The starting design was a 69-residue minibinder with three helices, directed at a DUF7344 domain-containing protein from Halobacteriales. It had no well-defined position on the target. All structures and binding changes described here were computed, and none was checked by measurement.

Target sequence: MSVTEGYKPAEVHALLGNQRRFLVVEYLSMFDSGVDVEVRHVARVIRAVETGTPPHRIGADEYESAYNGLIQRHLPRLASAGLVEYDEQRKEIRVTDRLNQYAMVCAFTKSVSLGEPDE

Starting binder: SNERFVLIVKTALADESKEEKKAAVRSLIAIAKRRFKKIGFPKGLSDEAQKGLNEHVQALEDLIKEIEQ

Predicted complex (target, then binder):
């Protein structure tokens, strides 16, 4: 195994195994790299997808729960992996080339390794 | 999967007009094509990557047809 390898596909799949974190990557892949997206907007859309409701109907409590999970757990984890650049002061997410590349690769890999164990 | 991506797109655009939805989806198609071109530069896309792009674009084109209805 090469010591110079920057990441491993299995580690990327573990990173994206969390349903909400995966939704964040999928949604952010809609933007060009270098675009800044507000965390509050991402939180609202993610919660809207989870509940099947339009984004503007997401209530304050639902928004706050999703928002707190993003800033406390998911965005730091994605930033550590180099998938986003997270500005904690501005509460903004910068989409990276790495995120866009991974979103496309993960789409192919997920279809190949949807992974029910053989019995 | 493309079905999951389409669901996210539909949800994110739920409050937009029919014409705004179609314009947004066309923009997503253009973005996808641009990104795959970057991934393939300079060696070109693999057959698997080209197939993936074609399927992704088709799912988005099907969404445009659905919106038109």
């Amino acid at each position: 195994m090469s010591v110079t390898e920057g990441y491993k596909p299995a580690e990327v799949h573990a990173l994206l195994g969390n349903q909400r974190r995966f939704l964040v990557v999928e949604y952010l892949s809609m933007f060009d790299s270098g675009v800044d997206v507000e965390v509050r907007h991402v939180a609202r859309v993610i919660r809207a997808v989870e509940t099947g409701t339009p984004p503007h109907r997401i209530g304050a409590d639902e928004y706050e729960s999703a928002y707190n999970g993003l800033i406390q757990r998911h965005l730091p984890r994605l930033a550590s992996a180099g998938l986003v650049e997270y500005d904690e002061q501005r509460k903004e997410i910068r989409v990276t080339d790495r995120l866009n590349q991974y979103a496309m690769v993960c789409a192919f890999t997920k279809s190949v390794s949807l992974g029910e164990p053989d019995e | 999967s493309n079905e999951r991506f389409v669901l996210i797109v539909k949800t994110a655009l739920a409050d937009e007009s029919k014409e705004e939805k179609k314009a947004a989806v066309r923009s997503l198609i253009a973005i996808a094509k641009r990104r795959f071109k970057k991934i393939g530069f300079p060696k070109g896309l693999s057959d698997e990557a080209q197939k993936g792009l074609n399927e992704h674009v088709q799912a988005l084109e099907d969404l445009i047809k659905e919106i038109e209805q």

## Variant 1

Ile31His changed a residue in the binder's second helix that, without a settled pose, had no assignable contacts. The prediction classed it as strongly affinity-enhancing, and it became the reference, the design to beat. His31 only grazed target Asp32. A polar side chain may suit that acidic neighbour, but so slight a contact does not explain the gain.

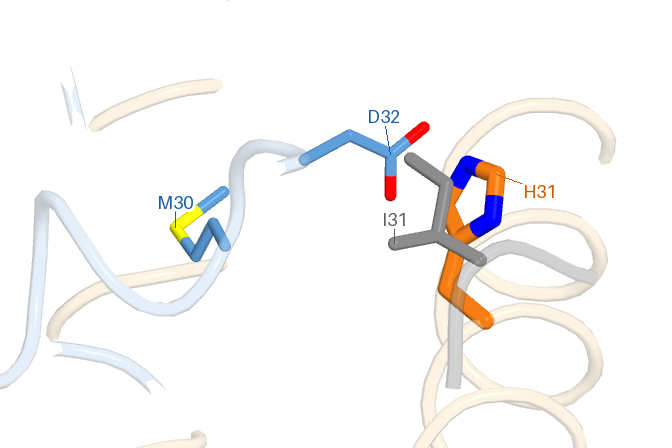
Ile31His near target Met30 and Asp32, with the old side chain gray, the new one orange and target residues blue. These views use one predicted model apiece and draw its polar contacts as dashes; the description keeps to bonds found in a majority of the models.

## Variant 2

Ile39Phe replaced a helix 2 residue that lay against target Val3 and Met104. The modelled complex became much more stable, and this variant became the reference. Phe39 kept both contacts and added target Met1, Asp97 and Gln101, so the ring probably filled the site better. Binder His31 also gained a hydrogen bond to the target's Ser29 backbone, and binder Arg34 a salt bridge to target Asp32.

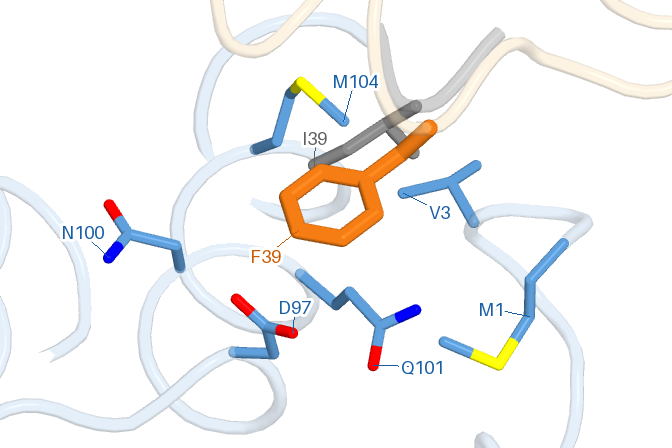
Ile39Phe among target Met1, Val3, Asp97, Gln101 and Met104.

## Variant 3

Ala12Trp/Ala32Met/Glu48Thr altered all three helices. Ala12 had touched target Tyr27, Ala32 had brushed target Phe108, and Glu48 had hydrogen-bonded to target Lys110 and Ser111. The set badly compromised predicted affinity and was dropped. Trp12 gained contacts and Met32 held none, while Thr48 lost the hydrogen bonds, a plausible cost of shortening that side chain.

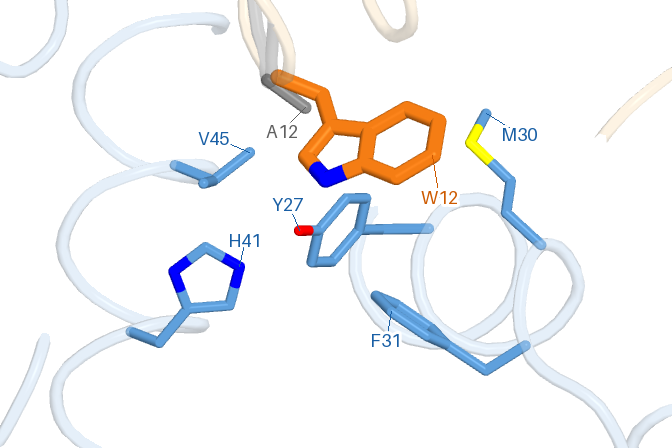
Ala12Trp beside target Tyr27, Met30 and Phe31.

## Variant 4

Ile8Phe/Ala32Val/Leu45Ala changed helix 1's contact with target Leu23, Glu26, Tyr27 and Val49, along with Ala32 near target Phe108 and helix 3's Leu45 against target Val112. The binder was predicted to bind far less readily. Phe8 added target Met30, but Ala45 traded target Val112 for Phe108, and binder Arg4 lost its salt bridge to target Glu26. The bulky ring may have displaced helix 1, though it was not tested alone.

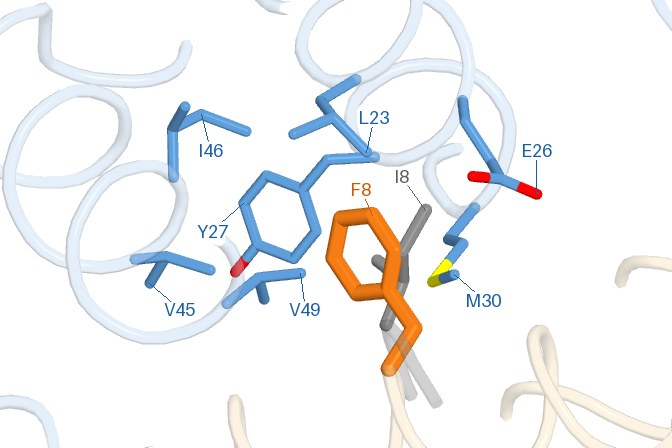
Ile8Phe among target Leu23, Glu26, Tyr27, Met30 and Val49.

## Variant 5

Lys33Glu reversed a helix 2 charge that had no lasting target contact. My read of the prediction was no real difference in affinity, and Lys33 stayed. Glu33 also made no contact, which probably explains the tolerance.

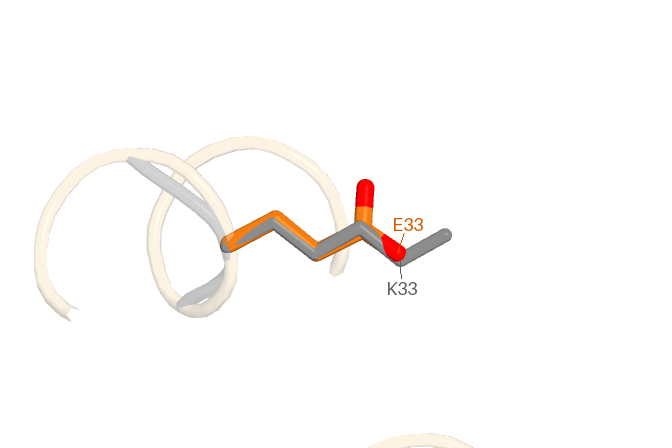
Lys33Glu, with no target residue close enough to draw.

## Variant 6

Asp15Gln/Lys38His/Phe41Tyr replaced a loop residue skimming target His56, a lysine paired with target Asp97, and a loop ring nestled among target Val3, Met104, Val105, Phe108 and Thr109. Together they made predicted binding much weaker, leaving no reliable pose. Losing the charge pair or pushing a hydroxyl into a greasy site could each have contributed.

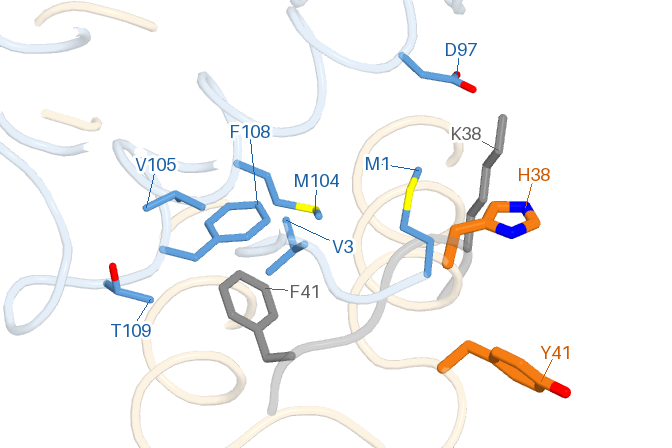
Phe41Tyr and Lys38His laid onto the reference pose, near target Val3, Asp97, Met104 and Phe108.

## Variant 7

Lys38Arg/Pro42Ser/Glu48Asn changed the partner of target Asp97, a loop proline resting on target Thr4, and the glutamate bonded to target Lys110 and Ser111. The prediction marked the set as affinity-reducing. Arg38 kept the salt bridge, but Ser42 only brushed target Ser2, and Asn48 touched target Phe108 without the old hydrogen bonds. Those two seemed the likelier causes.

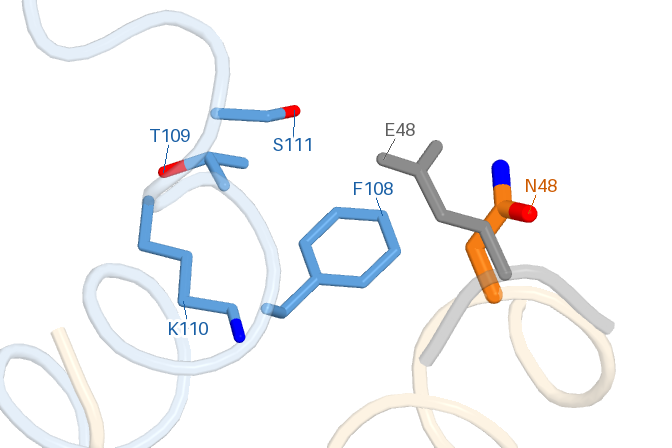
Glu48Asn beside target Phe108, Thr109, Lys110 and Ser111.

## Variant 8

His31Met/Phe36Leu/Leu53Arg replaced the histidine bonded to target Ser29 and Asp32, plus two residues against target Phe108. The computed complex was far less stable. Met31 still packed but lost both hydrogen bonds. Leu36 and Arg53 still reached target Phe108, although a smaller side chain and a charged one may have suited that ring less well.

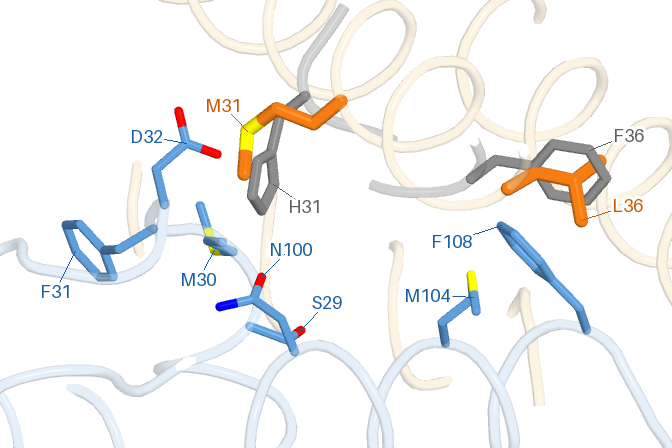
His31Met and Phe36Leu with target Ser29, Met30, Asp32, Met104 and Phe108.

## Variant 9

Lys38Asn changed only the lysine paired with target Asp97. It sharply compromised predicted affinity. Asn38 made no lasting contact, and the neighbouring binder loop let go of target Val3, losing Gly40's backbone hydrogen bond and Phe41's packing there. The long, positive side chain apparently helped hold this whole stretch in place.

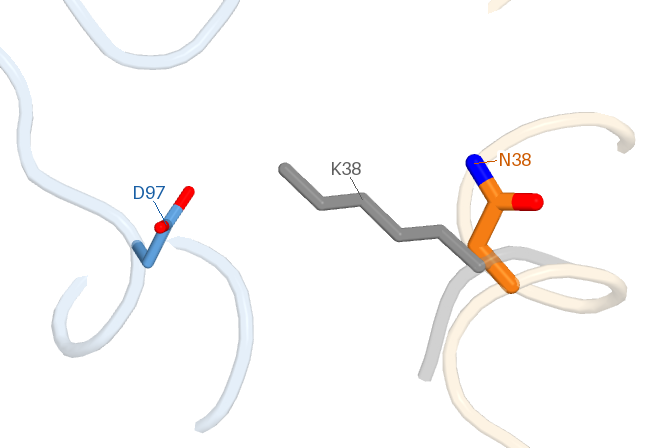
Lys38Asn near target Asp97.

## Variant 10

Asp15Glu/His31Ile/Arg34Ser altered the light contact with target His56 and both polar partners of target Asp32. The binder was expected to bind much less readily. Glu15 gained a hydrogen bond to target His56, but Ile31 barely reached the target and Ser34 lost contact. Binder Arg4 and Lys38 also lost their salt bridges. One new bond presumably could not repay these losses.

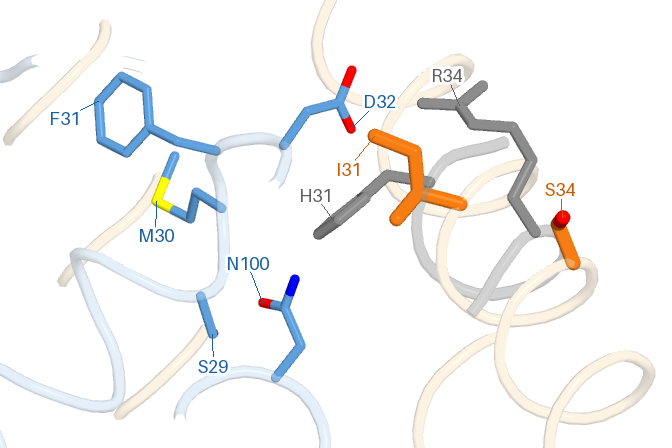
His31Ile and Arg34Ser near target Ser29, Met30 and Asp32.

## Variant 11

Phe5Tyr/Asp15Gly/Arg34Ile changed residues meeting target Met30, His56 and Asp32, respectively. I read the prediction as a large loss in affinity. Tyr5 kept its contact, whereas Gly15 and Ile34 had none. Binder His31's backbone contact and Lys38's salt bridge also went, suggesting that Arg34 had supported a wider polar network.

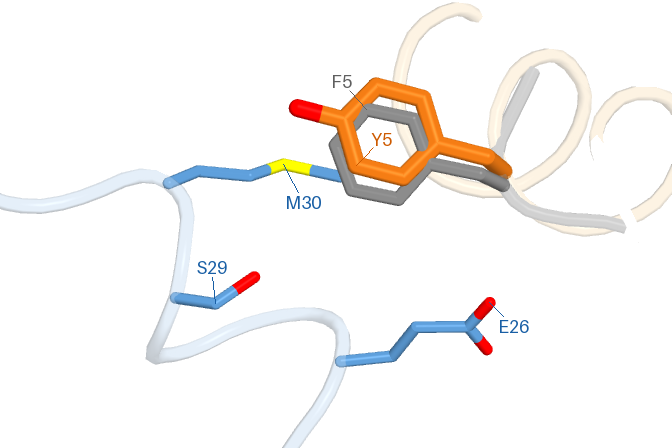
Phe5Tyr beside target Glu26, Ser29 and Met30.

## Variant 12

Gly44Glu added a side chain in helix 3, where glycine had made no lasting target contact. It made predicted binding essentially no different, and the reference stood. Glu44 likewise stayed clear of the target, so its charge probably mattered little.

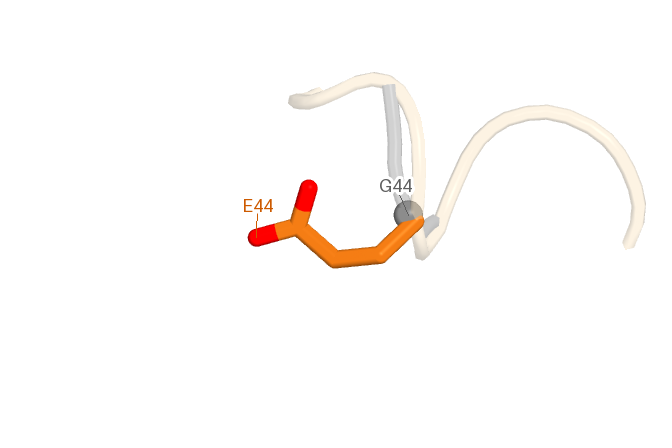
Gly44Glu, with no target residue within drawing range.

## Variant 13

Arg4Ala/Arg34Glu/Phe39Val replaced the arginines paired with target Glu26 and Asp32, and the ring lying between target Val3 and Met104. The set was computed to be strongly affinity-reducing. Both salt bridges disappeared, and Val39 retained only target Met104. Glu34 may also have been repelled by target Asp32, though the three effects could not be separated.

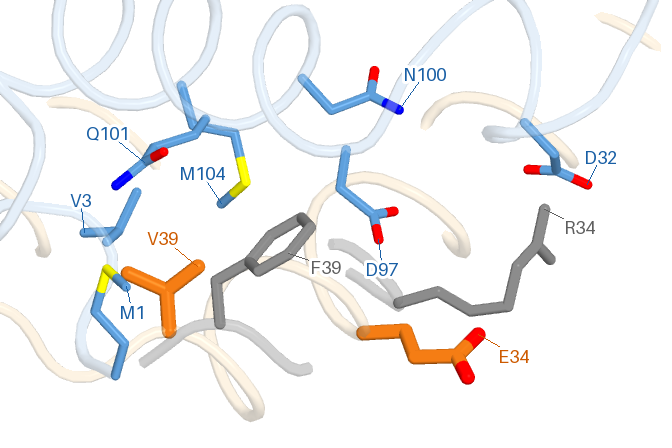
Phe39Val and Arg34Glu with target Val3, Asp32, Asp97 and Met104.

## Variant 14

Pro42Ile changed the loop residue resting on target Thr4. Afterwards the modelled complex was much less stable. Ile42 met target Met104 instead, while binder Gly40 and Phe41 lost their hold on target Val3. Proline's rigid backbone probably shaped the loop for those contacts.

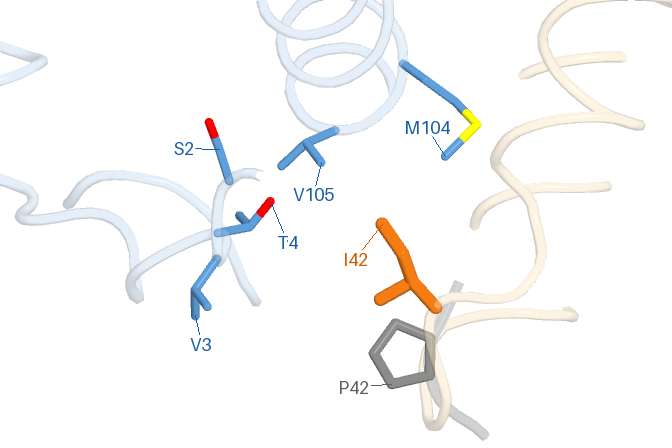
Pro42Ile near target Ser2, Val3, Thr4 and Met104.

## Variant 15

Ala12Lys lengthened the helix 1 residue touching target Tyr27. It left predicted affinity about the same and was not kept. Lys12 reached target Met30 as well, suggesting room for a flexible chain but little reward for it.

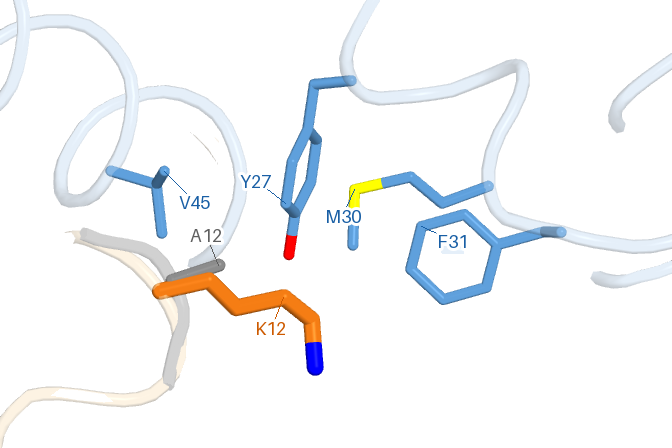
Ala12Lys beside target Tyr27, Met30 and Phe31.

## Variant 16

Ile8Val/Ala12Glu/Leu28Val changed two helix 1 residues against target Tyr27 and a helix 2 leucine against target Met30. The binder was predicted to bind far less readily and had no dependable pose. An acid beside this largely nonpolar patch, or thinner packing over it, could have been responsible.

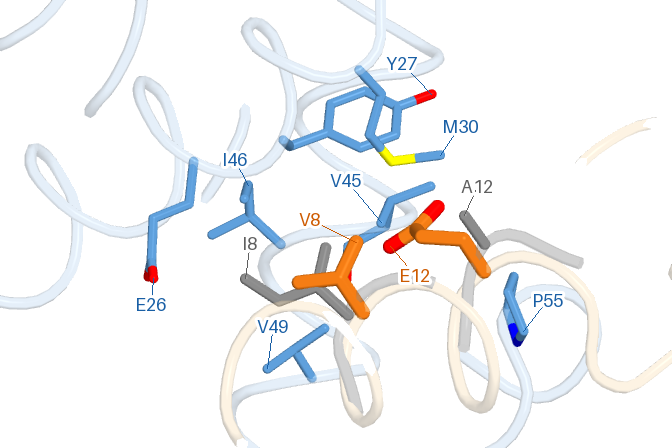
Ile8Val and Ala12Glu laid onto the reference pose, near target Glu26, Tyr27, Met30 and Val49.

## Variant 17

Ile8Val/Gly44Glu/Asp47Glu trimmed the residue against target Leu23, Glu26, Tyr27 and Val49, and changed two helix 3 positions without lasting contacts. My read of the prediction was a gain in affinity, and this became the reference. Val8 kept target Tyr27 and Val49, while binder Phe5 gained target Glu26 and binder Leu7 gained target Val49. Neither glutamate engaged the target. Helix 1 may have settled better, but Ile8Val was never tested alone, and its presence in variant 16 showed that the accompanying changes mattered.

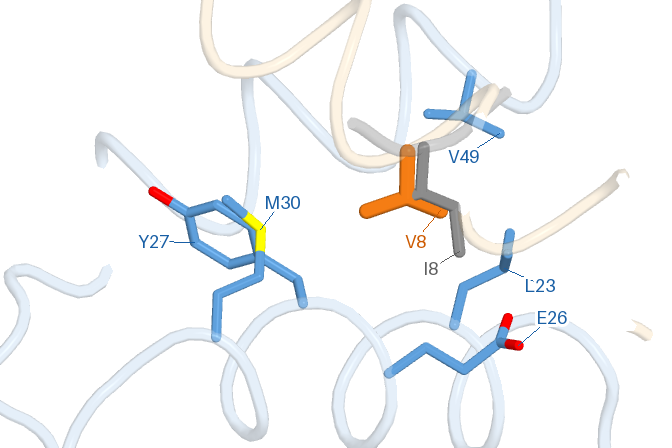
Ile8Val among target Leu23, Glu26, Tyr27, Met30 and Val49.

## What the target wants

The best design was variant 17, carrying Ile8Val/Ile31His/Ile39Phe/Gly44Glu/Asp47Glu. It had a confidently modelled interface and much better predicted binding than the start.

Final binder: SNERFVLVVKTALADESKEEKKAAVRSLIAHAKRRFKKFGFPKELSEEAQKGLNEHVQALEDLIKEIEQ

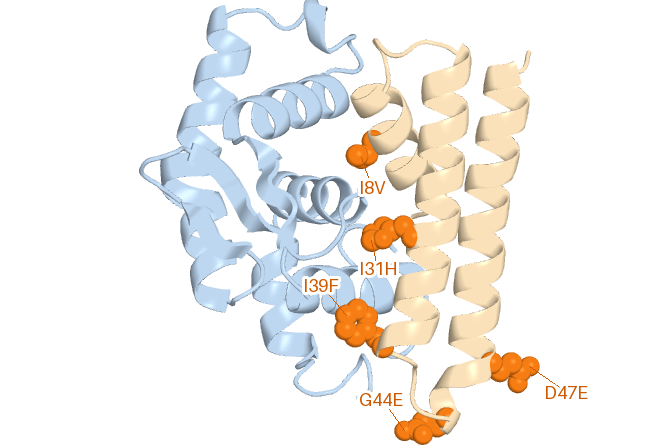
The final complex, with the target pale blue, the binder pale orange and side chains differing from the start as orange spheres.

The predictions favored hydrophobic packing flanked by specific polar contacts. Binder Phe39, whose benefit was seen in isolation, joined Phe36, Phe41 and Leu53 over the target surface formed by Val3, Met104 and Phe108. Pro42 appeared to keep the adjoining loop fitted to target Val3. On the other patch, binder Phe5, Val8 and Leu28 covered target Tyr27, Met30 and Val49, with a modest aliphatic side chain seemingly enough at position 8.

Around these patches, the predictions favored a hydrogen-bonding histidine at binder position 31 and long, positive side chains at 34 and 38, facing target Asp32 and Asp97. Binder Glu48 bonded to target Lys110 and Ser111, although its value, like Arg34's, was inferred only from combined changes.

The changes to avoid were those that removed these polar partners, shrank position 39 or replaced Pro42. Binder positions 33 and 44 tolerated glutamate, and position 12 tolerated lysine, but added contacts alone did not reliably improve predicted binding.